Engineer: The target is a homeodomain-like protein from Agaricales, possibly a single domain of it: MDLVPSTTRQRRPWTEEEDTLLRRAVAIEDGDSASPSKWYAIARHVPGRSNKDCRKRWFAKMVSNVVKGGWAPDEDARLIHAIENYGTRWSIVASCVQTRSSDQCAKRWTDTLNPAIDRRCWSPDEDALLVQAVAKYGRVWTRIVKTHFPGRTGLAAKNRCAHSSLRGECV

The starting design is an 80-residue minibinder: GLMEKRRRFRARVQIFRRAEREYGRNDPRYLAAAGEAVKAFYAWQVALSELKAVMRDRGRSDEFERRLRAAMREERRRQQ

Modelled complex:
Amino acid sequence: MDLVPSTTRQRRPWTEEEDTLLRRAVAIEDGDSASPSKWYAIARHVPGRSNKDCRKRWFAKMVSNVVKGGWAPDEDARLIHAIENYGTRWSIVASCVQTRSSDQCAKRWTDTLNPAIDRRCWSPDEDALLVQAVAKYGRVWTRIVKTHFPGRTGLAAKNRCAHSSLRGECV
Amino acid sequence: GLMEKRRRFRARVQIFRRAEREYGRNDPRYLAAAGEAVKAFYAWQVALSELKAVMRDRGRSDEFERRLRAAMREERRRQQ
């Protein structure tokens, strides 16, 4: 029973297909530019999305995916394989990954892939403590996990606080 | 159990490496094989982490580490 008009284009989620088209369009039209600018030309490659939509999506995803951001599944697999063979010798590991620096490999491992990361489901007691910690310290995730959740990452605490069961309580 | 999950992970790595040679890095089959290797890694490592925590709680960490190293050495010998 949704009576709200669908007039806000920015609320329509981007599909994986649209994201793929956007990435290809930027490569075609603005190749090596650190700051793509040909957004009208880029938008022609992405049906149903304006130049403003593409620009906004690109900057939202760029932080995570193209230069500074998310690791592709094959990069993760190469990193994991290299660590299995050589441990945390980051210079050697990076040479095996080929697409990321030593520092990027170390950060990906420590923030996301390291098996020592506490990945257990969040218990009700942990959820309550997280809410209390956010109320006390604000959304300073690294401080919260260092103080109250050793072994958890700031990303895990942030994502848990944003989860629908806790959203609105993590003020 | 635990060593079976490790063997599964290593088998998925071999499939991933074969897919690179056979299809190249731009092929969806290579990317799918990469994803399966990552999933198998986590299945293995989560199980290992959980068992380490149980053995720590029982005061058996040193015994567990010795047994794990011995199992890994035996696995390497079988692969020769």
């Amino acid at each position: 029973m949704d009576l709200v008009p669908s007039t806000t284009r920015q609320r329509r989620p981007w599909t994986e297909e649209e994201d793929t088209l956007l990435r290809r369009a930027v490569a075609i039209e603005d190749g090596d530019s650190a700051s793509p600018s040909k957004w009208y030309a880029i938008a022609r490659h992405v049906p149903g999305r304006s130049n403003k939509d593409c620009r906004k999506r690109w900057f939202a995803k760029m932080v995570s995916n193209v230069v500074k951001g998310g690791w592709a599944p094959d990069e993760d697999a190469r990193l994991i394989h290299a660590i299995e063979n050589y441990g945390t010798r980051w210079s050697i590991v990076a040479s095996c990954v080929q697409t990321r620096s030593s520092d990027q490999c170390a950060k990906r491992w420590t923030d996301t892939l390291n098996p020592a990361i506490d990945r257990r489901c969040w218990s009700p007691d942990e959820d309550a403590l997280l809410v209390q910690a956010v109320a006390k310290y604000g959304r300073v995730w690294t401080r919260i996990v260092k103080t109250h959740f050793p072994g958890r990452t700031g990303l895990a605490a942030k994502n848990r606080c944003a989860h629908s069961s806790l959203r609105g309580e993590c003020v | 159990g635990l060593m079976e999950k490790r063997r599964r992970f290593r088998a998925r790595v071999q499939i991933f490496r074969r897919a690179e040679r056979e299809y190249g890095r731009n092929d969806p089959r290579y990317l799918a094989a990469a994803g399966e290797a990552v999933k198998a890694f986590y299945a293995w490592q989560v199980a290992l982490s959980e068992l380490k925590a149980v053995m720590r709680d029982r005061g058996r960490s040193d015994e567990f580490e010795r047994r794990l190293r011995a199992a890994m050495r035996e696995e390497r010998r079988r692969q020769q």

Where do they meet?

Analyst: All the structures and outcomes here are computed predictions, plausible but untested by measurement. The binder's first helix lays Phe9, Val13 and Phe16 along a helical stretch of the target from Asp74 to Glu84. Its second helix sets Val38 against the same stretch and brings Phe41, Tyr42 and Gln45 to a patch formed by target Trp109, Leu113 and Pro115.

Engineer: Can you tell me whether the binder substitutions Phe9 to Ile, Phe16 to Ile and Gln45 to Met together improve or worsen binding?

Analyst: They greatly worsen predicted binding. Originally, binder Phe9 rests on target Ile80 and Glu84, binder Phe16 on target Asp74, Ala77 and Arg78, and binder Gln45 on target Pro115. The mutant cannot be placed reliably. Losing two broad aromatic rings may weaken the packing, but no single substitution can be blamed.

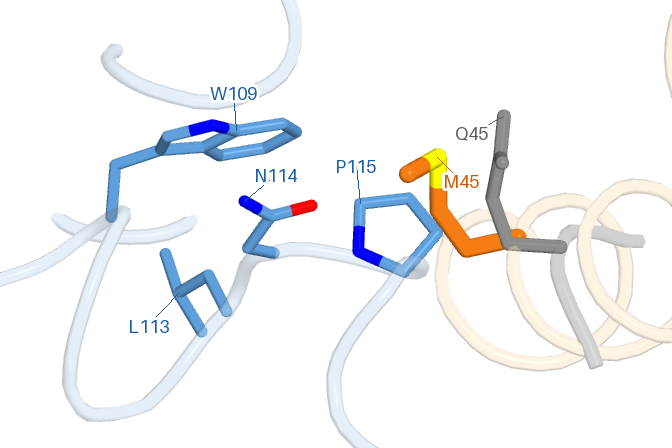
Binder Gln45 to Met near target Trp109, Leu113 and Pro115, with the old side chain gray, the new one orange and target residues blue. Throughout, dashed lines are the polar contacts of just the one model drawn; the text follows the consensus of the predictions, so the two can differ.

Engineer: Describe the binding consequence of Tyr30 to Arg.

Analyst: Improvement, as predicted. Binder Tyr30, in the second helix, touches target Asp74 and hydrogen-bonds to target Arg78. Arginine forms a salt bridge with that aspartate, despite the positive Arg78 nearby. The binder shifts, its Glu20 pairs with target Arg78, and its Arg25 and Leu31 each give up a contact. This becomes the best design so far.

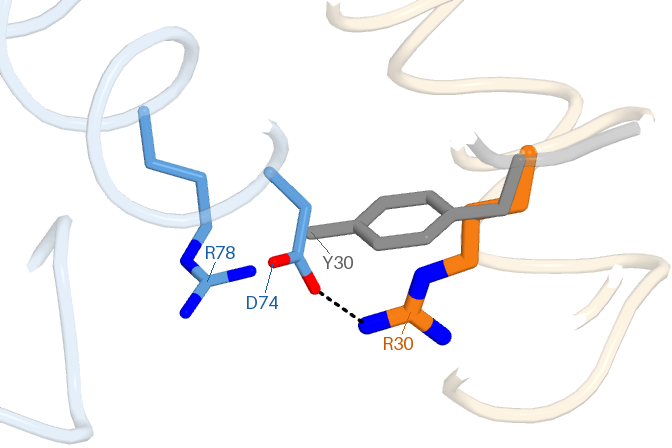
Binder Tyr30 to Arg beside target Asp74 and Arg78.

Engineer: Does combining Arg30 to Tyr, Phe41 to Tyr and Glu50 to Lys give better affinity than the best design so far?

Analyst: No, much poorer predicted affinity. The mutant has no dependable pose. It undoes the previous gain and adds a hydroxyl to binder Phe41, which sits against the nonpolar target residues Ile80, Trp109 and Pro115. Burying that hydroxyl could be costly, though its effect isn't isolated. Binder Glu50 has no lasting contact to lose.

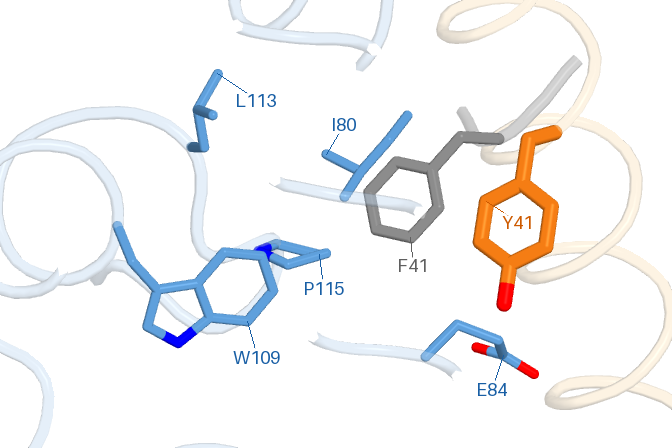
Binder Phe41 to Tyr among target Ile80, Trp109 and Pro115.

Engineer: Does Val13 to Leu hurt binding?

Analyst: Yes, it is predicted to hurt badly. Both side chains reach from the first helix to target His81, but with leucine the binder moves. Its Phe9 leaves target Glu84, its Val38 leaves target Ile80, and its Arg10 loses a hydrogen bond to target Asn85, while its Tyr42 picks up target Arg119. The longer side chain probably disturbs a close fit.

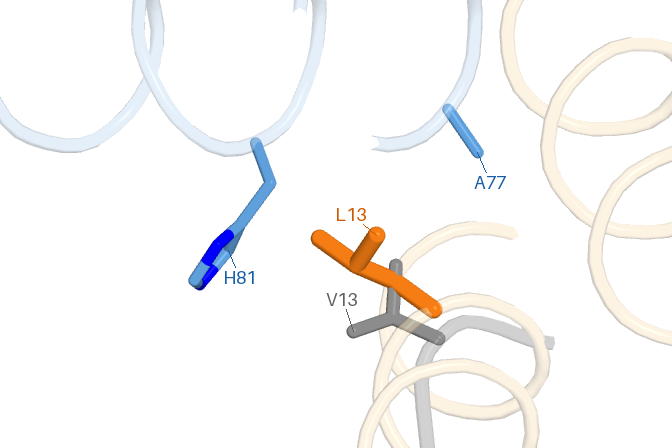
Binder Val13 to Leu beside target Ala77 and His81.

Engineer: Does Val46 to Trp improve binding, or is it a liability?

Analyst: It's a severe liability for modelled binding. Binder Val46, in the second helix, makes no consistent target contact, and the mutant finds no convincing placement. The indole's bulk may interfere, but the contacts don't explain the loss.

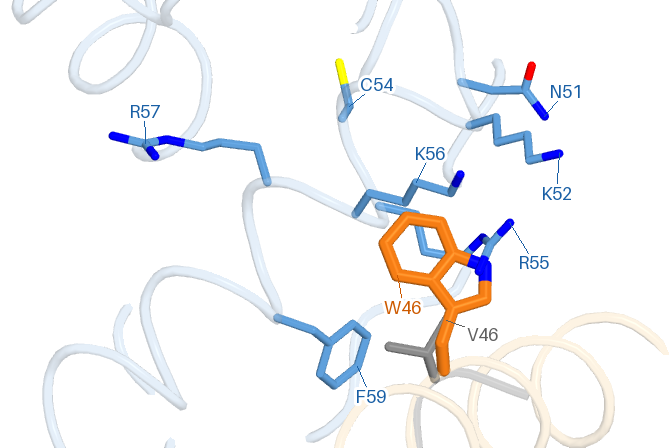
Binder Val46 to Trp with target residues including Lys52, Arg55 and Phe59.

Engineer: Judge the Arg30 to Asp mutant: does binding drop?

Analyst: Yes, predicted binding drops steeply. The binder's salt-bridge partner for target Asp74 becomes a short, negatively charged side chain, and no reliable pose emerges. Repulsion between the acids is a reasonable inference, and aspartate is also a poor helix former.

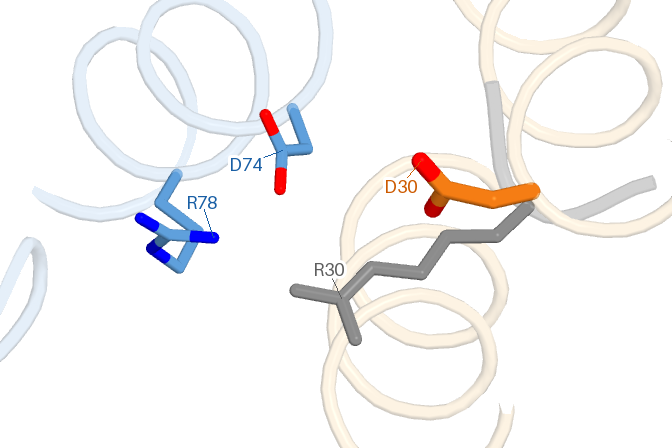
Binder Arg30 to Asp near target Asp74 and Arg78.

Engineer: Do Phe16 to Leu, Val46 to Arg and Glu50 to Lys together improve or worsen binding?

Analyst: They worsen it greatly in the prediction. Of these binder residues, only Phe16 steadily touches the target, at Asp74, Ala77 and Arg78. That makes it a suspect, but the mutant's placement is uncertain, and the added positive charges could also matter.

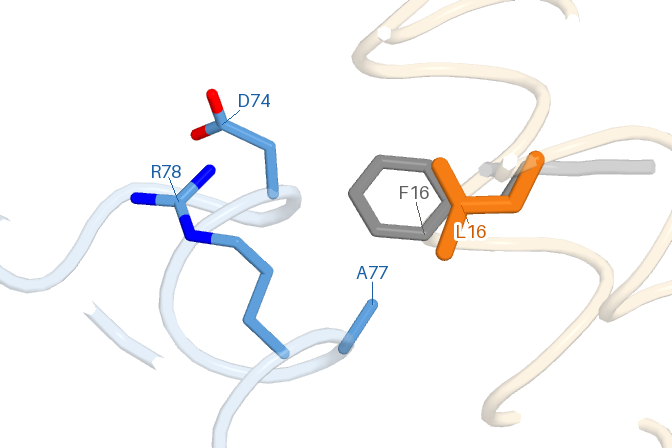
Binder Phe16 to Leu against target Asp74, Ala77 and Arg78.

Engineer: What does Phe16 to Leu do to binding by itself?

Analyst: Decline, and the predicted fall is large. Again there is no trustworthy pose, so this substitution is damaging even alone. Leucine is still hydrophobic, which suggests that the flat ring's shape and reach are needed to cover target Ala77 and the carbon portions of its charged neighbours.

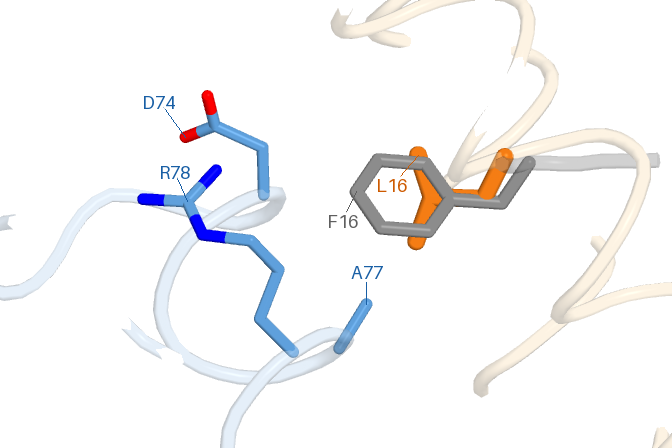
Binder Phe16 to Leu alone, with target Asp74, Ala77 and Arg78.

Engineer: Does Arg30 to Met give better affinity than the best design so far?

Analyst: No, computed affinity is about equal. Methionine lies against target Asp74 without a salt bridge, and a shift brings binder Leu31 onto that residue too. Packing, plus relief from the like charge of target Arg78, may offset the lost pairing. A positive charge therefore seems optional here, though the binder keeps Arg30.

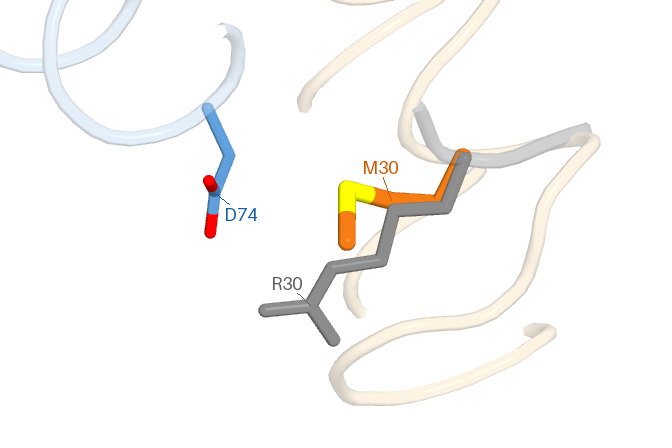
Binder Arg30 to Met beside target Asp74.

Engineer: Does Val38 to Ala hurt binding?

Analyst: Yes, expected binding suffers heavily. Binder Val38 nestles against target Asp76, Ala77 and Ile80, whereas the alanine mutant has no well-defined position on the target. Removing two methyl groups probably leaves a gap in the middle of the interface.

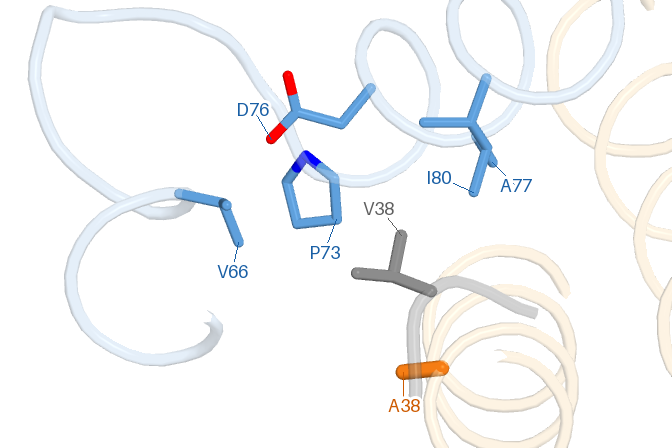
Binder Val38 to Ala among target Pro73, Asp76, Ala77 and Ile80.

Engineer: Is Tyr42 to Phe an improvement or a liability?

Analyst: A major liability for predicted binding. In the best design so far, binder Tyr42 hydrogen-bonds to the backbone of target Leu113. Phenylalanine keeps the ring but lacks the hydroxyl, and the mutant cannot be placed with confidence. That bond plausibly helps anchor the second helix in this design.

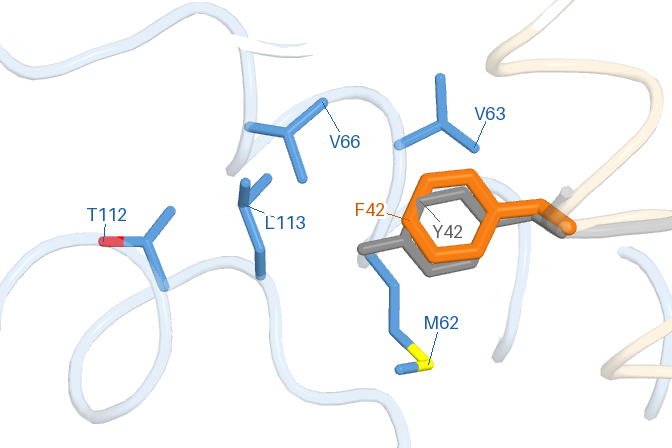
Binder Tyr42 to Phe with target Val66, Thr112 and Leu113.

Engineer: Judge Glu20 to Arg: does binding drop?

Analyst: Yes, modelled binding drops. Binder Glu20, in the first helix, forms a salt bridge with target Arg78, although it also lies near the acidic target Asp74. With arginine, the binder sits differently and the new side chain only grazes target Ala116. Turning attraction to Arg78 into repulsion likely disfavors the earlier arrangement.

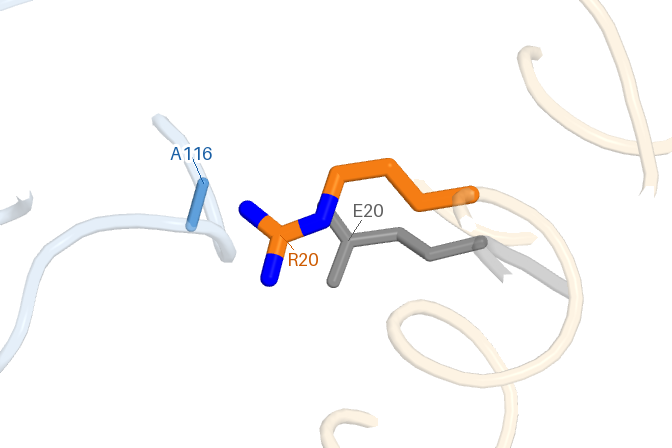
Binder Glu20 to Arg with target Ala116.

Engineer: Can you tell me whether Arg6 to Tyr improves or worsens binding?

Analyst: It improves predicted binding. Binder Arg6, early in the first helix, makes a salt bridge with target Glu84. Tyrosine both hydrogen-bonds to that glutamate and leans against it, while binder Arg76, in the third helix, supplies a new salt bridge to it. The gain may come from adding packing while retaining a charge partner. Tyr6 joins Arg30 in the best design so far.

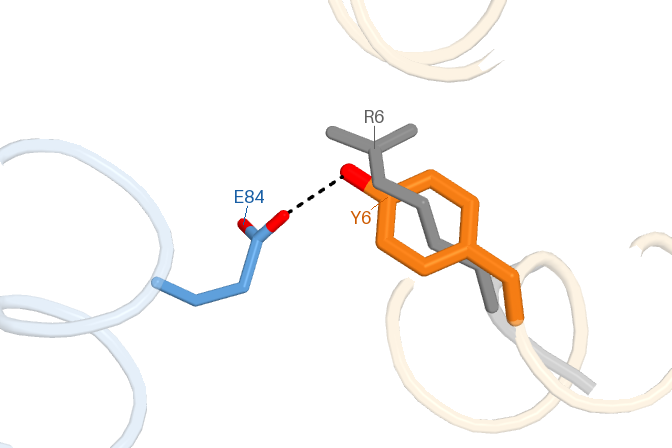
Binder Arg6 to Tyr beside target Glu84.

Engineer: Give me a verdict on the binding consequence of Phe41 to Met.

Analyst: Decline, predicted to be severe. Binder Phe41 spans target Ile80, Trp109 and Pro115, linking the two parts of the site. With methionine, no credible pose appears. A flexible chain presumably cannot fill that space as a rigid ring does.

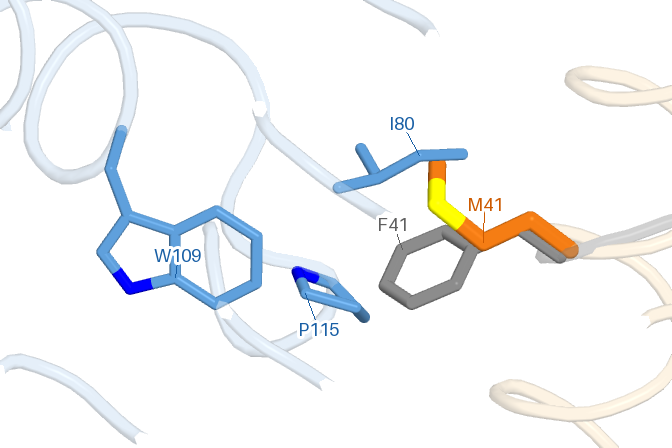
Binder Phe41 to Met among target Ile80, Trp109 and Pro115.

Engineer: Do Leu31 to Tyr, Gln45 to Arg and Val46 to Asp together give better affinity than the best design so far?

Analyst: Yes, better predicted affinity. Where binder Gln45 touches only target Pro115, arginine also lies along target Leu113 and Arg119, despite the latter's like charge, and hydrogen-bonds to the backbone of target Thr112. Binder Asp46 just brushes target Arg119, and binder Tyr31 loses leucine's contact with target Pro73.

The binder shifts, bringing its Phe41 and Tyr42 against target Leu113, while its Phe9 and Arg10 release target Glu84 and Asn85, respectively. The new arginine looks influential, but this mutant cannot apportion credit. All three substitutions carry forward.

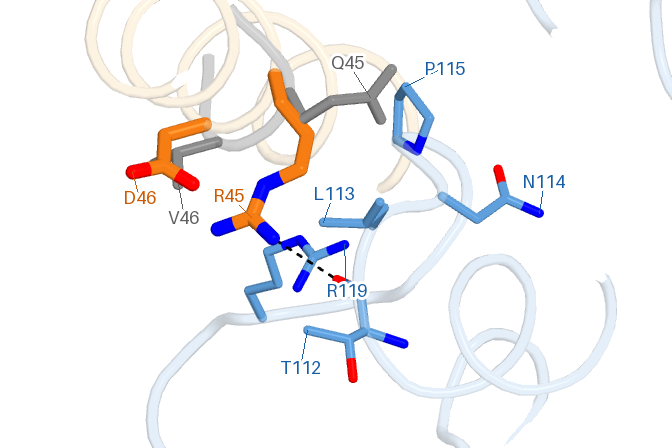
Binder Gln45 to Arg and Val46 to Asp with target Thr112, Leu113, Pro115 and Arg119.

Engineer: Does Asn26 to Val hurt binding?

Analyst: No, computed binding is essentially unchanged. Binder Asn26 sits in the loop between the first two helices without a persistent target contact, and valine merely skims target Val63. The position seems peripheral, and the asparagine stays.

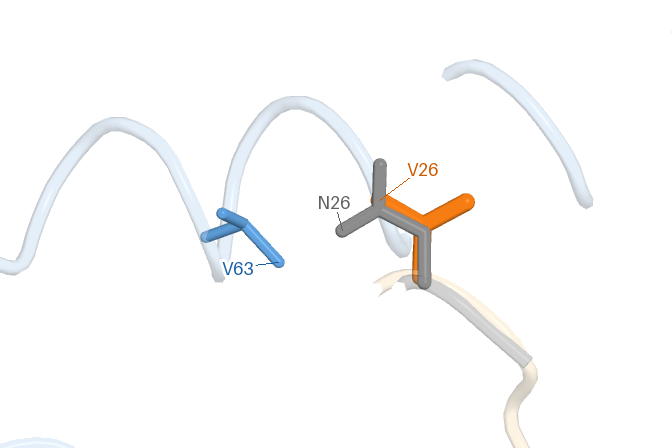
Binder Asn26 to Val near target Val63.

Engineer: Does Arg45 to Met improve binding, or is it a liability?

Analyst: It's a large predicted liability. Methionine still touches target Leu113 and Pro115, but loses the hydrogen bond to target Thr112 and the contact with target Arg119. As the binder shifts, its Ser49 also loses hydrogen bonds to the backbone of target Pro115 and Ile117. Binder Arg30 and Phe41 regain earlier contacts, apparently without compensating. Arginine's polar tip thus seems to help hold the helix against this part of the target, and it is retained.

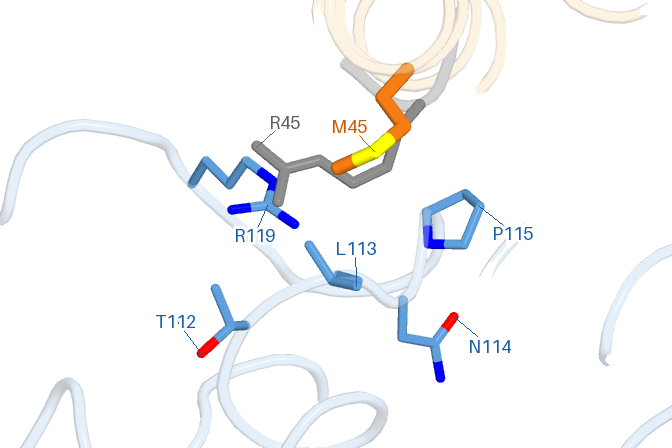
Binder Arg45 to Met with target Thr112, Leu113, Pro115 and Arg119.

Engineer: Which design comes out best overall?

Analyst: The one carrying Arg6 to Tyr, Tyr30 to Arg, Leu31 to Tyr, Gln45 to Arg and Val46 to Asp. It has a confidently modelled interface and is predicted to bind far better than the start: GLMEKYRRFRARVQIFRRAEREYGRNDPRRYAAAGEAVKAFYAWRDALSELKAVMRDRGRSDEFERRLRAAMREERRRQQ

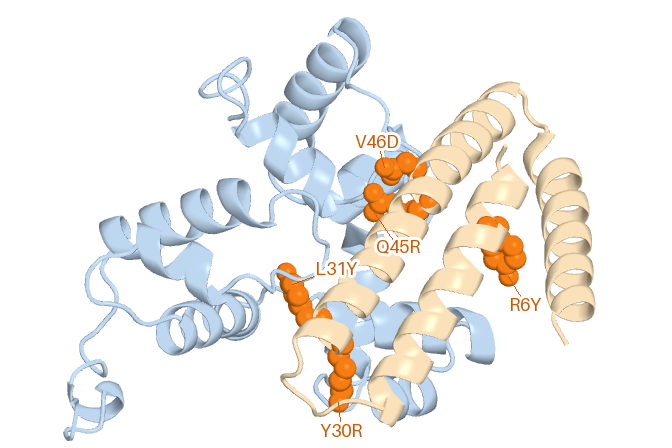
The whole final complex, with the target pale blue, the binder pale orange and side chains that differ from the start as orange spheres.

Engineer: So what does this target want from a binder?

Analyst: The predictions favor a closely fitted nonpolar core. That means phenylalanine at binder position 16 over target Ala77, phenylalanine at 41 against target Ile80, and valines at binder positions 13 and 38. Even conservative changes there fare badly, whether they remove a ring, lengthen Val13 or trim Val38.

Around that core, they favor side chains that combine packing with polar contacts: binder Tyr6 at target Glu84, binder Glu20 at target Arg78, binder Tyr42 at target Leu113, and binder Arg45 reaching the backbone of target Thr112. Binder position 30 accepts a long, flexible arginine or methionine. The changes to avoid in these outer parts of the binder are aspartate at 30, a reversed charge at 20, loss of the hydroxyl at 42, methionine at 45 and tryptophan at 46.